# Designing a minibinder for a Gordonia DUF4352 protein

Our target is a DUF4352 domain-containing protein from Gordonia.

Target sequence: MSDGAAGSFVVTSVETGIPAVGDYFTDTAQGAYTIITVTVTNTSNHSIDFNASEQHVRDASNRVFRVDGSATSLASDGDAGWFNDINPGNSVTVRLVFDMPKGSMPATIALRASGGRPALVALQ

Starting binder sequence: SSRRQREIMRLFKRSDDYEAMIKQLEKAGDDPEERERVIEYFGRLFMKRLGLEEEAEDFIEDVKESL

Folding the sequences together gives this model.
């Protein structure tokens, strides 16, 4: 469990080597998708937002990857919205998708809620 | 309100749902039925994420007009 200025983050799953995402509509990775599932808890006393596009991963070679927005939308169907207005004490679970070279080893993820400092979370 | 409506559209155009929509529209090409399905799907998905699904039909029409 990592500590952030406005939130608490728990990485609950790391999936690698995924060639495509989606159901109704699909998207295909240039390399392979890494899908990281995160539970975000608002530990502050005010509402916070969590934007997928602000999150990034570093691999074992210290290369930096930002969220693939289209793939993240397709992998996050249905229930969880854009994570606006997470009220104090509430949690949401989101999937973040990164298009990474085949064989890349995700090492850390930098996670931040709106207005907060990034928290670095080891992925292995 | 029109200020609120403009703000929702601005948020959408910066969202992952919009990025996905544009990519799927490129795949749909000139097929009007498929284009409509794409716009409705991602517009509704975005509004559902905001907790505003009851307003989705008006928003979807706004998105169609913006394209």
């Amino acid at each position: 469990m990592s500590d952030g200025a406005a939130g608490s983050f728990v990485v609950t799953s790391v999936e690698t080597g995924i060639p495509a995402v989606g159901d109704y509509f699909t998207d295909t990775a240039q390399g392979a998708y890494t899908i990281i599932t995160v539970t975000v808890t608002n530990t502050s006393n005010h509402s916070i937002d969590f934007n997928a596009s602000e999150q990034h991963v570093r691999d074992a070679s210290n290369r930096v990857f930002r969220v693939d927005g289209s793939a993240t939308s397709l992998a996050s169907d249905g229930d969880a919205g854009w994570f606006n207005d997470i009220n104090p004490g509430n949690s949401v679970t989101v999937r973040l998708v990164f298009d990474m070279p085949k064989g890349s080893m995700p090492a850390t993820i930098a996670l931040r809620a709106s207005g907060g400092r990034p928290a670095l979370v080891a992925l292995q | 309100s029109s200020r609120r409506q403009r703000e929702i559209m601005r948020l959408f155009k910066r969202s992952d749902d919009y990025e996905a929509m544009i990519k799927q529209l490129e795949k749909a090409g000139d097929d009007p039925e498929e284009r409509e399905r794409v716009i409705e799907y991602f517009g509704r998905l975005f509004m559902k994420r905001l907790g505003l699904e009851e307003e989705a039909e008006d928003f979807i029409e706004d998105v169609k007009e913006s394209l």

Every structure here is a computer model, and every binding outcome is a prediction from those models rather than a measurement.

1. We begin with two changes to the binder, D to P at position 16 and R to S at position 49, which together are predicted to help binding. In the binder's second helix, D16 touches only the target's G69, whereas proline rests against G69, T72, S73 and W82. In the third helix, R49 lies on the target's W82 and hydrogen bonds to the backbone of S76 and A80. Serine gives that up, and its own backbone bonds to the target's G78 and N84. Perhaps compact side chains let the two proteins sit closer, though we can't divide the credit. We keep both changes, and this candidate becomes the current lead.

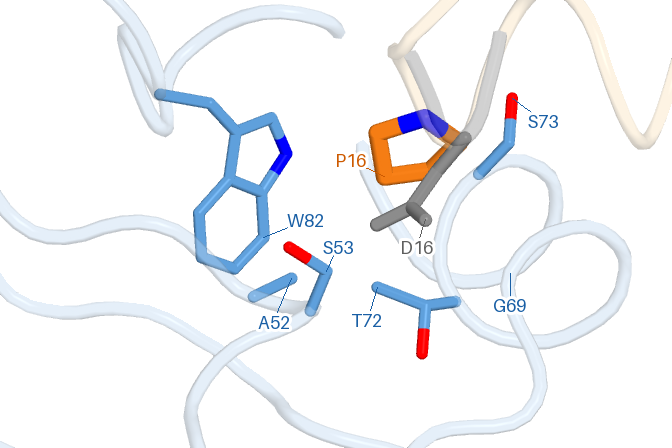
D to P at position 16 near the target's G69, T72, S73 and W82, with the old side chain in gray, the new one in orange and target residues in blue. In every panel, a dashed line is a polar contact in that particular model; some don't hold up in repeat predictions, and the text doesn't count them.

2. D to E at position 17 is likely a large setback. The binder's D17, in the second helix, hydrogen bonds to the target's S73. Glutamate has the same charge and one more carbon, and here it only grazes S73 and W82. The binder's F46 also comes away from the target's F83. It seems the shorter side chain fits this spot better, so we keep aspartate.

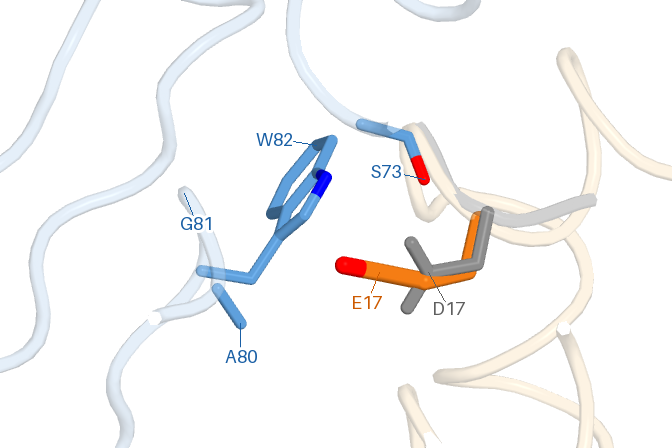
D to E at position 17, with the target's S73 and W82.

3. With F to W at position 46, the candidate performs on par with the current lead in the prediction. Both side chains reach from the third helix to the target's F83. There appears to be room for a larger aromatic ring but no reward for it, and phenylalanine stays.

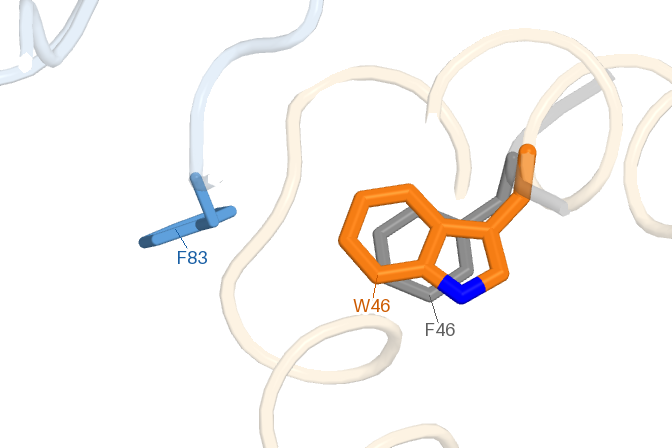
F to W at position 46, beside the target's F83.

4. Next come R to A at position 37 and L to Y at position 45, and the computed outcome is a large loss. Both sit in the third helix. R37 only brushes the target's Y24 and F25, and alanine makes no lasting contact. L45 rests on the target's G78, while tyrosine touches and hydrogen bonds to both S76 and G78. That sounds attractive, but the binder's E34 loses the target's Y24, and its F46 loses F83. The bulkier ring may shift the binder, although either change could be responsible. We take neither.

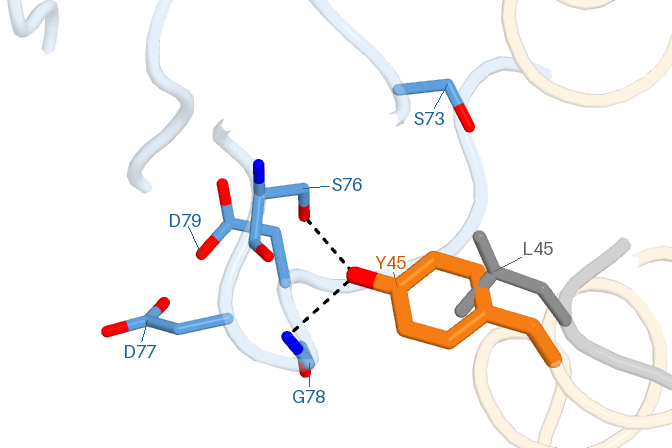
L to Y at position 45, with the target's loop from S76 to D79.

5. F to L at position 46 makes for a worse binder in the model. Leucine still reaches the target's F83. Farther away, the binder's K27 gains a salt bridge to the target's D27, and its E34 stops leaning on the target's Y24. Since tryptophan is tolerated and leucine costs us, position 46 may favor a broad aromatic surface. F46 remains.

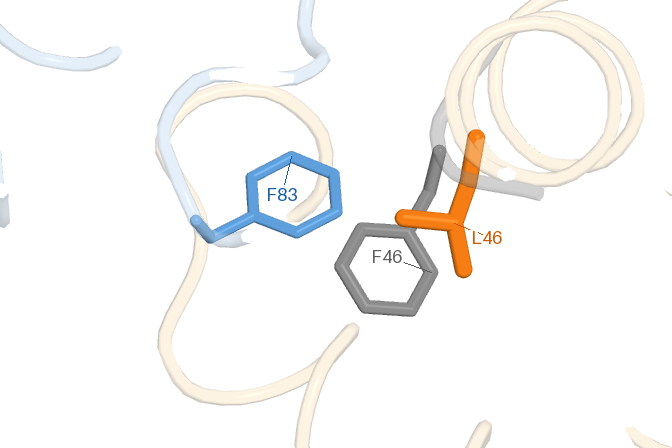
F to L at position 46, beside the target's F83.

6. We change Y to L at position 41, and the predicted affinity falls. Either residue sits against the target's F25 from the third helix. The binder even gains contacts, with Q24 and K27 bonding to the target's D27 and E34 touching F25, so the contacts alone don't explain the drop. One possibility is that a flat ring covers F25 better than a branched side chain does. We stay with tyrosine.

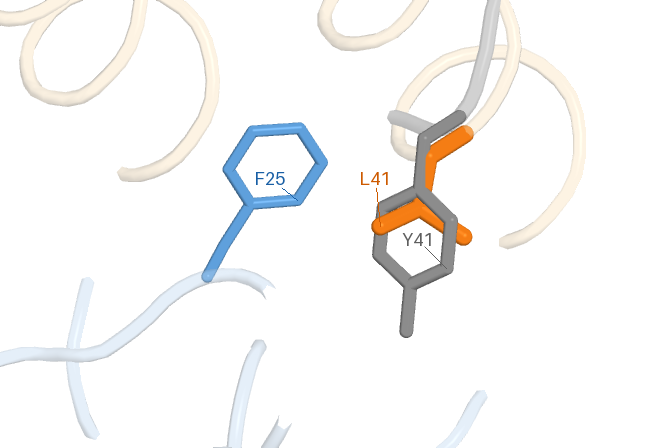
Y to L at position 41, next to the target's F25.

7. Now we evaluate D to H at position 17 with E to T at position 19, a pair predicted to hurt binding. Histidine keeps the hydrogen bond to the target's S73 and also presses against it. Along the same helix, threonine retains E19's contact with the target's G69 and S70 and removes a negative charge near D68, but it loses the hydrogen bond to the G69 backbone. The binder's F46 leaves the target's F83 as well. We can't say which change carries the cost, and both are dropped.

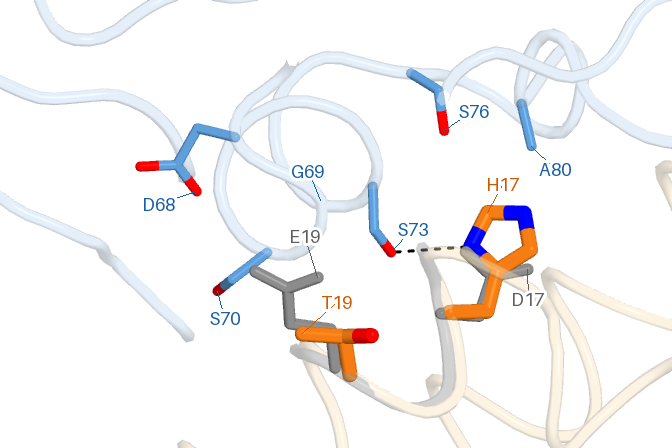
D to H at position 17 and E to T at position 19, with the target's D68, G69, S70 and S73.

8. E to L at position 19, on its own, is likely a setback. You might expect that removing an acid next to the target's D68 would help. But leucine's side chain can't hydrogen bond to the G69 backbone, and it only skims G69 and S70. Threonine lacks that bond too, which suggests that glutamate's contacts outweigh the repulsion. E19 stays.

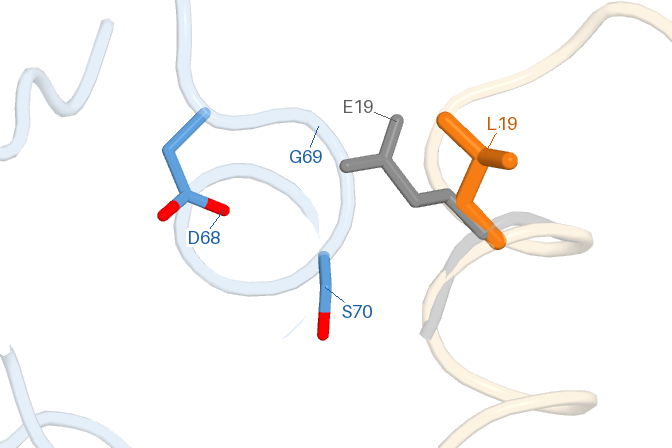
E to L at position 19, near the target's D68, G69 and S70.

9. A candidate with K to H at position 23 and V to Y at position 38 is predicted to perform far worse than the current lead. K23, in the second helix, forms a salt bridge with the target's D27. Histidine, shorter and mostly uncharged, touches the target's S70 instead. In the third helix, tyrosine meets the target's F25 as valine does, but the binder's Q24 loses both F25 and the backbone of T26. The missing charge pair and crowding around F25 are both plausible causes, and we adopt neither change.

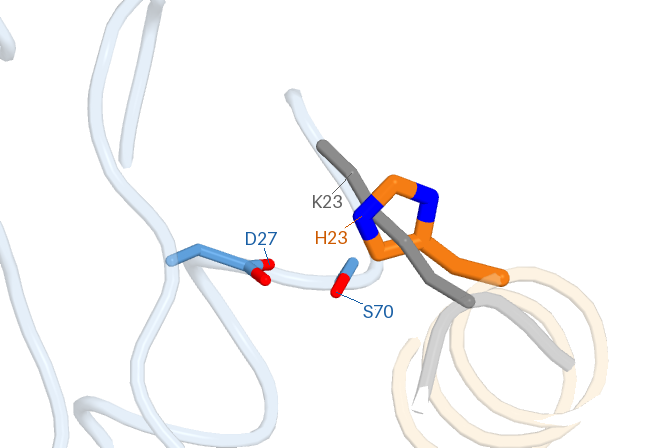
K to H at position 23, with the target's D27 and S70.

10. For Q to H at position 24, the predicted outcome is an improvement. Glutamine, in the second helix, lies against the target's F25 and hydrogen bonds to the backbone of T26. Histidine stays on F25 and bonds to the target's D27 instead. Its ring plausibly suits a site that offers an aromatic neighbor and an acid together. Elsewhere, the binder's Y41 gains contact with the target's Y24 as E34 lets go of it, and its K48 forms a salt bridge with the target's D79. This candidate becomes the current lead, carrying P16, H24 and S49.

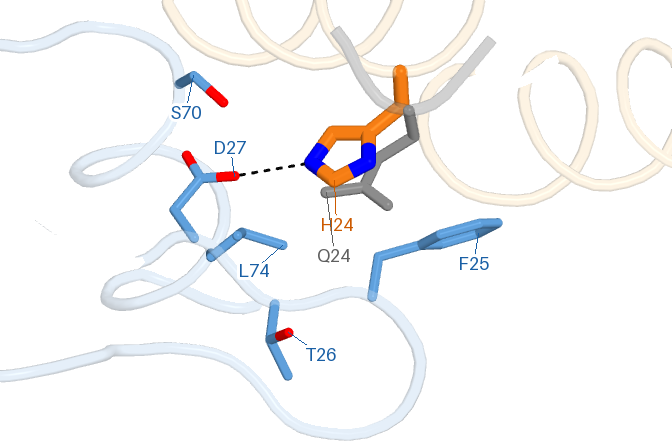
Q to H at position 24, with the target's F25, T26 and D27.

11. S to V at position 15, combined with F to Y at position 42, makes for a much worse binder in the prediction. In the loop before the second helix, serine just brushes the target's F83, while valine settles against W82 and F83. At position 42 in the third helix, either ring contacts the target's F25 and L74. However, the binder's R14 loses F83, and its K48 loses its bonds to the target's D77 and D79. A hydroxyl may be unwelcome among those nonpolar residues, or valine may disturb the loop. Both changes are set aside.

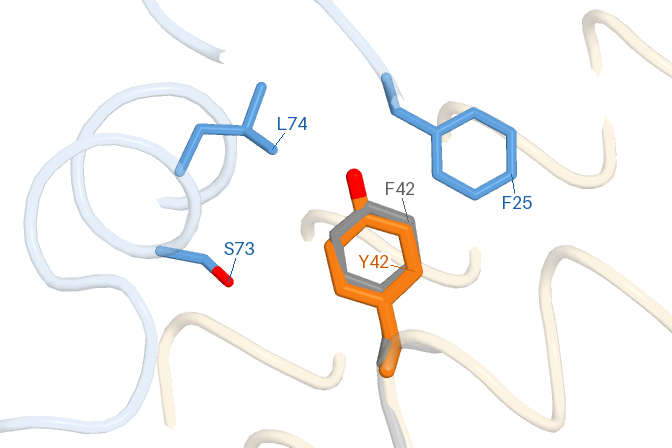
F to Y at position 42, with the target's F25 and L74.

12. We change H back to Q at position 24 and S to K at position 49, and the modeled affinity falls sharply. Glutamine returns to the target's T26 backbone and gives up D27. Lysine hydrogen bonds to the target's S76, but serine's backbone bonds to G78 and N84 are gone. The binder's L45 and K48 also lose contacts with that loop. The reversion presumably costs something, and the long lysine may hold the loop away. We keep H24 and S49.

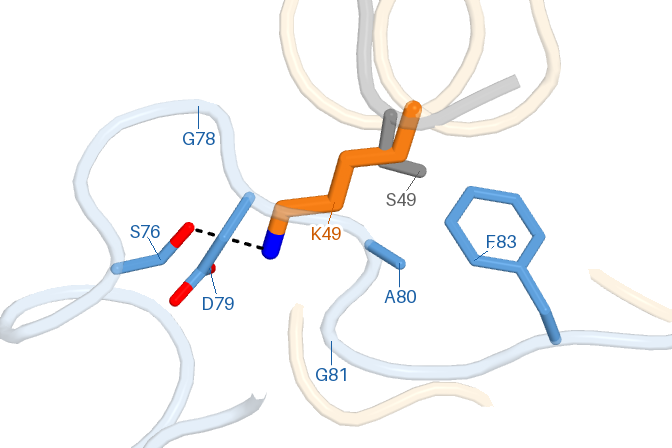
S to K at position 49, with the target's S76, G78 and neighboring loop residues.

13. Evaluated together, Y to L at position 41 and S to Q at position 49 are predicted to hurt binding badly. Leucine holds on to the target's F25 but misses Y24, which tyrosine now reaches. Glutamine makes only glancing contact with the target's loop from G78 to N84, without serine's backbone bonds, and the binder's L45 slips off G78. Leucine at 41 is already unfavorable alone in candidate 6, so we can't pin the whole loss on glutamine. The current lead stands.

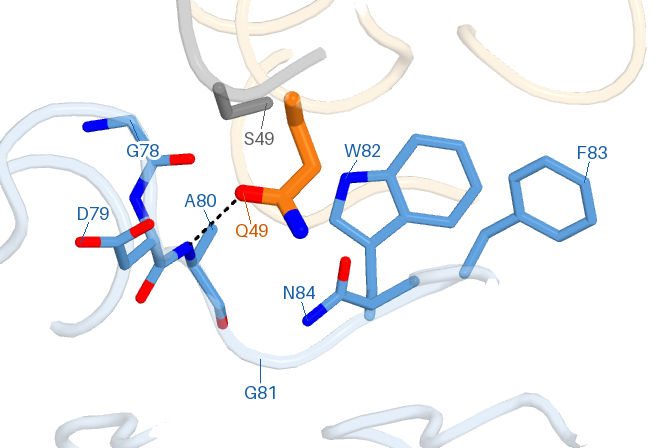
S to Q at position 49, with the target's loop from G78 to N84.

14. A to V at position 20 is likely a major setback. Alanine points from the second helix onto the target's S70. Valine reaches S73 and L74 as well, but the binder's P16 loses the target's T72 and S73, and its R14 loses F83. The extra bulk probably acts as a wedge between two closely fitted helices. Alanine stays.

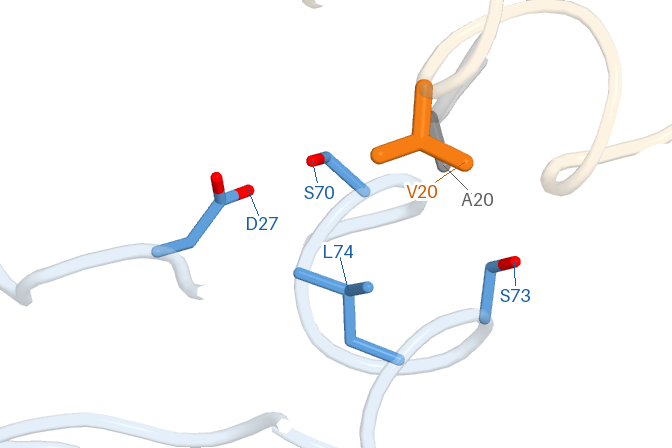
A to V at position 20, with the target's S70, S73 and L74.

15. We try D to E at position 17 again, now with H24 present, and it is predicted to perform worse than the current lead. This time glutamate keeps the hydrogen bond to the target's S73 and lies against it, and the binder's F46 gains contact with the target's F83. These contacts don't account for the loss. Still, every candidate with a larger residue at 17 has fallen short, so we retain aspartate.

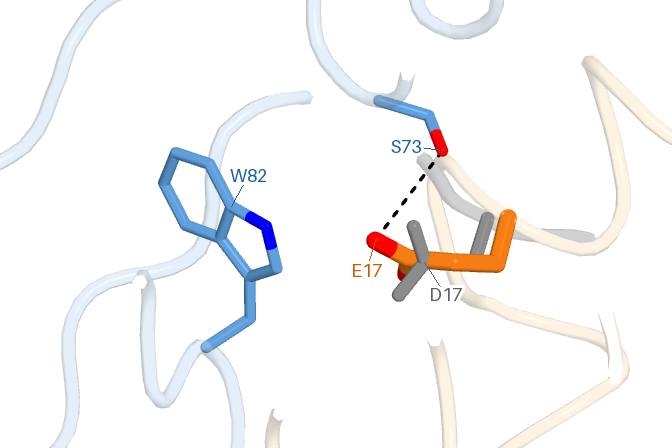
D to E at position 17, shown with the target's S73 and W82.

16. With H to Q at position 24 and S to T at position 49, the computed outcome is a loss. Glutamine again trades the target's D27 for the T26 backbone. Threonine adds only a methyl group to serine, yet it lacks the backbone bonds and only lightly touches the target's G78, A80 and W82. The binder's L11 and R14 both leave the target's F83. The reversion may explain the drop, though no larger residue at 49 has reproduced serine's backbone bonding. Neither change is kept.

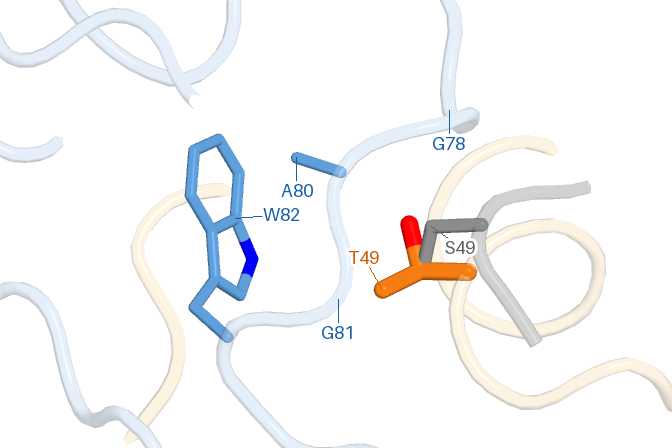
S to T at position 49, near the target's G78, A80 and W82.

17. K to Q at position 27 leaves the binder essentially unchanged in predicted strength. This lysine in the second helix has only fleeting contact with the target's T26 and D27, and glutamine has no persistent partner. The binder's K27 therefore seems peripheral, and with nothing gained we leave it alone.

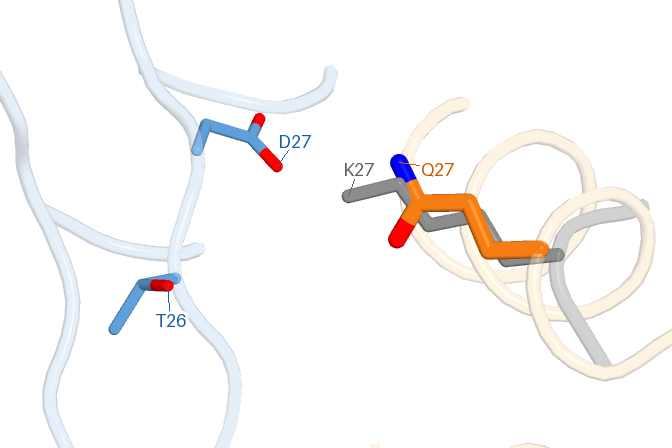
K to Q at binder position 27, near the target's T26 and D27.

18. We change P to L at position 16, and the expected affinity falls. Leucine keeps the target's G69 and T72 and reaches D79, but it loses S73 and W82. The binder's K48 also loses the target's G78 and its salt bridge to D79. Proline's compact, rigid ring appears to fill this spot in a way that neither leucine nor the original aspartate does, so it stays.

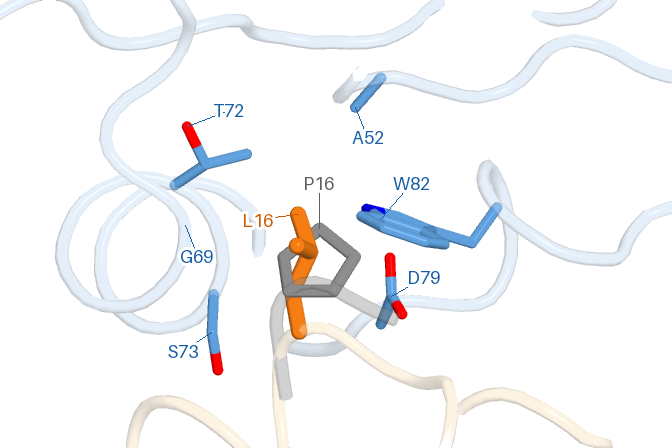
P to L at position 16, with the target's G69, T72, S73, D79 and W82.

The best design overall is candidate 10, with D to P at position 16, Q to H at position 24 and R to S at position 49. It is predicted to bind far better than the starting binder, and its interface is modeled with confidence.

Final binder sequence: SSRRQREIMRLFKRSPDYEAMIKHLEKAGDDPEERERVIEYFGRLFMKSLGLEEEAEDFIEDVKESL

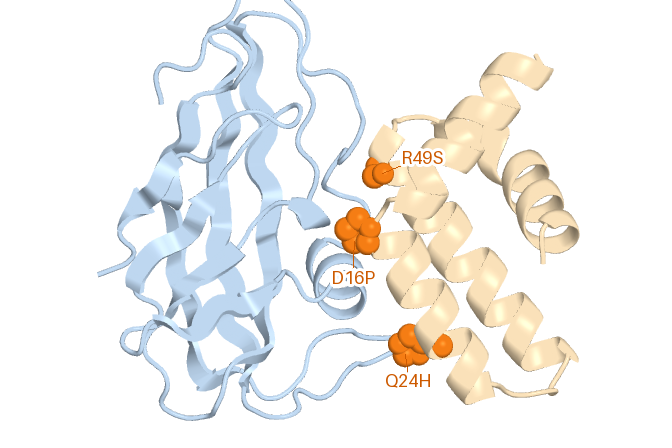
The whole final complex, with the target in pale blue, the binder in pale orange and the side chains that differ from the start as orange spheres.

So what does this target want? Along its helix from G69 to L74, the predictions favor a close fit from the binder: proline at 16, a short hydrogen-bonding aspartate at 17, glutamate at 19 to reach the G69 backbone, and a small alanine at 20. Around the target's F25, they favor a largely nonpolar cluster of the binder's V38, Y41 and F42, with histidine at 24 touching F25 and joining K23 in holding the target's D27.

At the target's loop from D77 to N84, the favored binder has leucine at 45, lysine at 48 opposite D79, and a small serine at 49 whose backbone can bond to the loop. Its L11 and R14 cover the target's F83. Some of these preferences are tentative, because positions 23, 38, 42, 45 and 49 change only in pairs, and 11, 14 and 48 never change.

The predictions argue against added bulk at binder positions 17 and 20, and probably 49, and against leucine at 16, 19, 41 or 46. They tolerate glutamine at 27 and tryptophan at 46. Throughout, they favor side chains that preserve the fit of their neighbors, since a residue can gain contacts of its own while the design as a whole loses ground.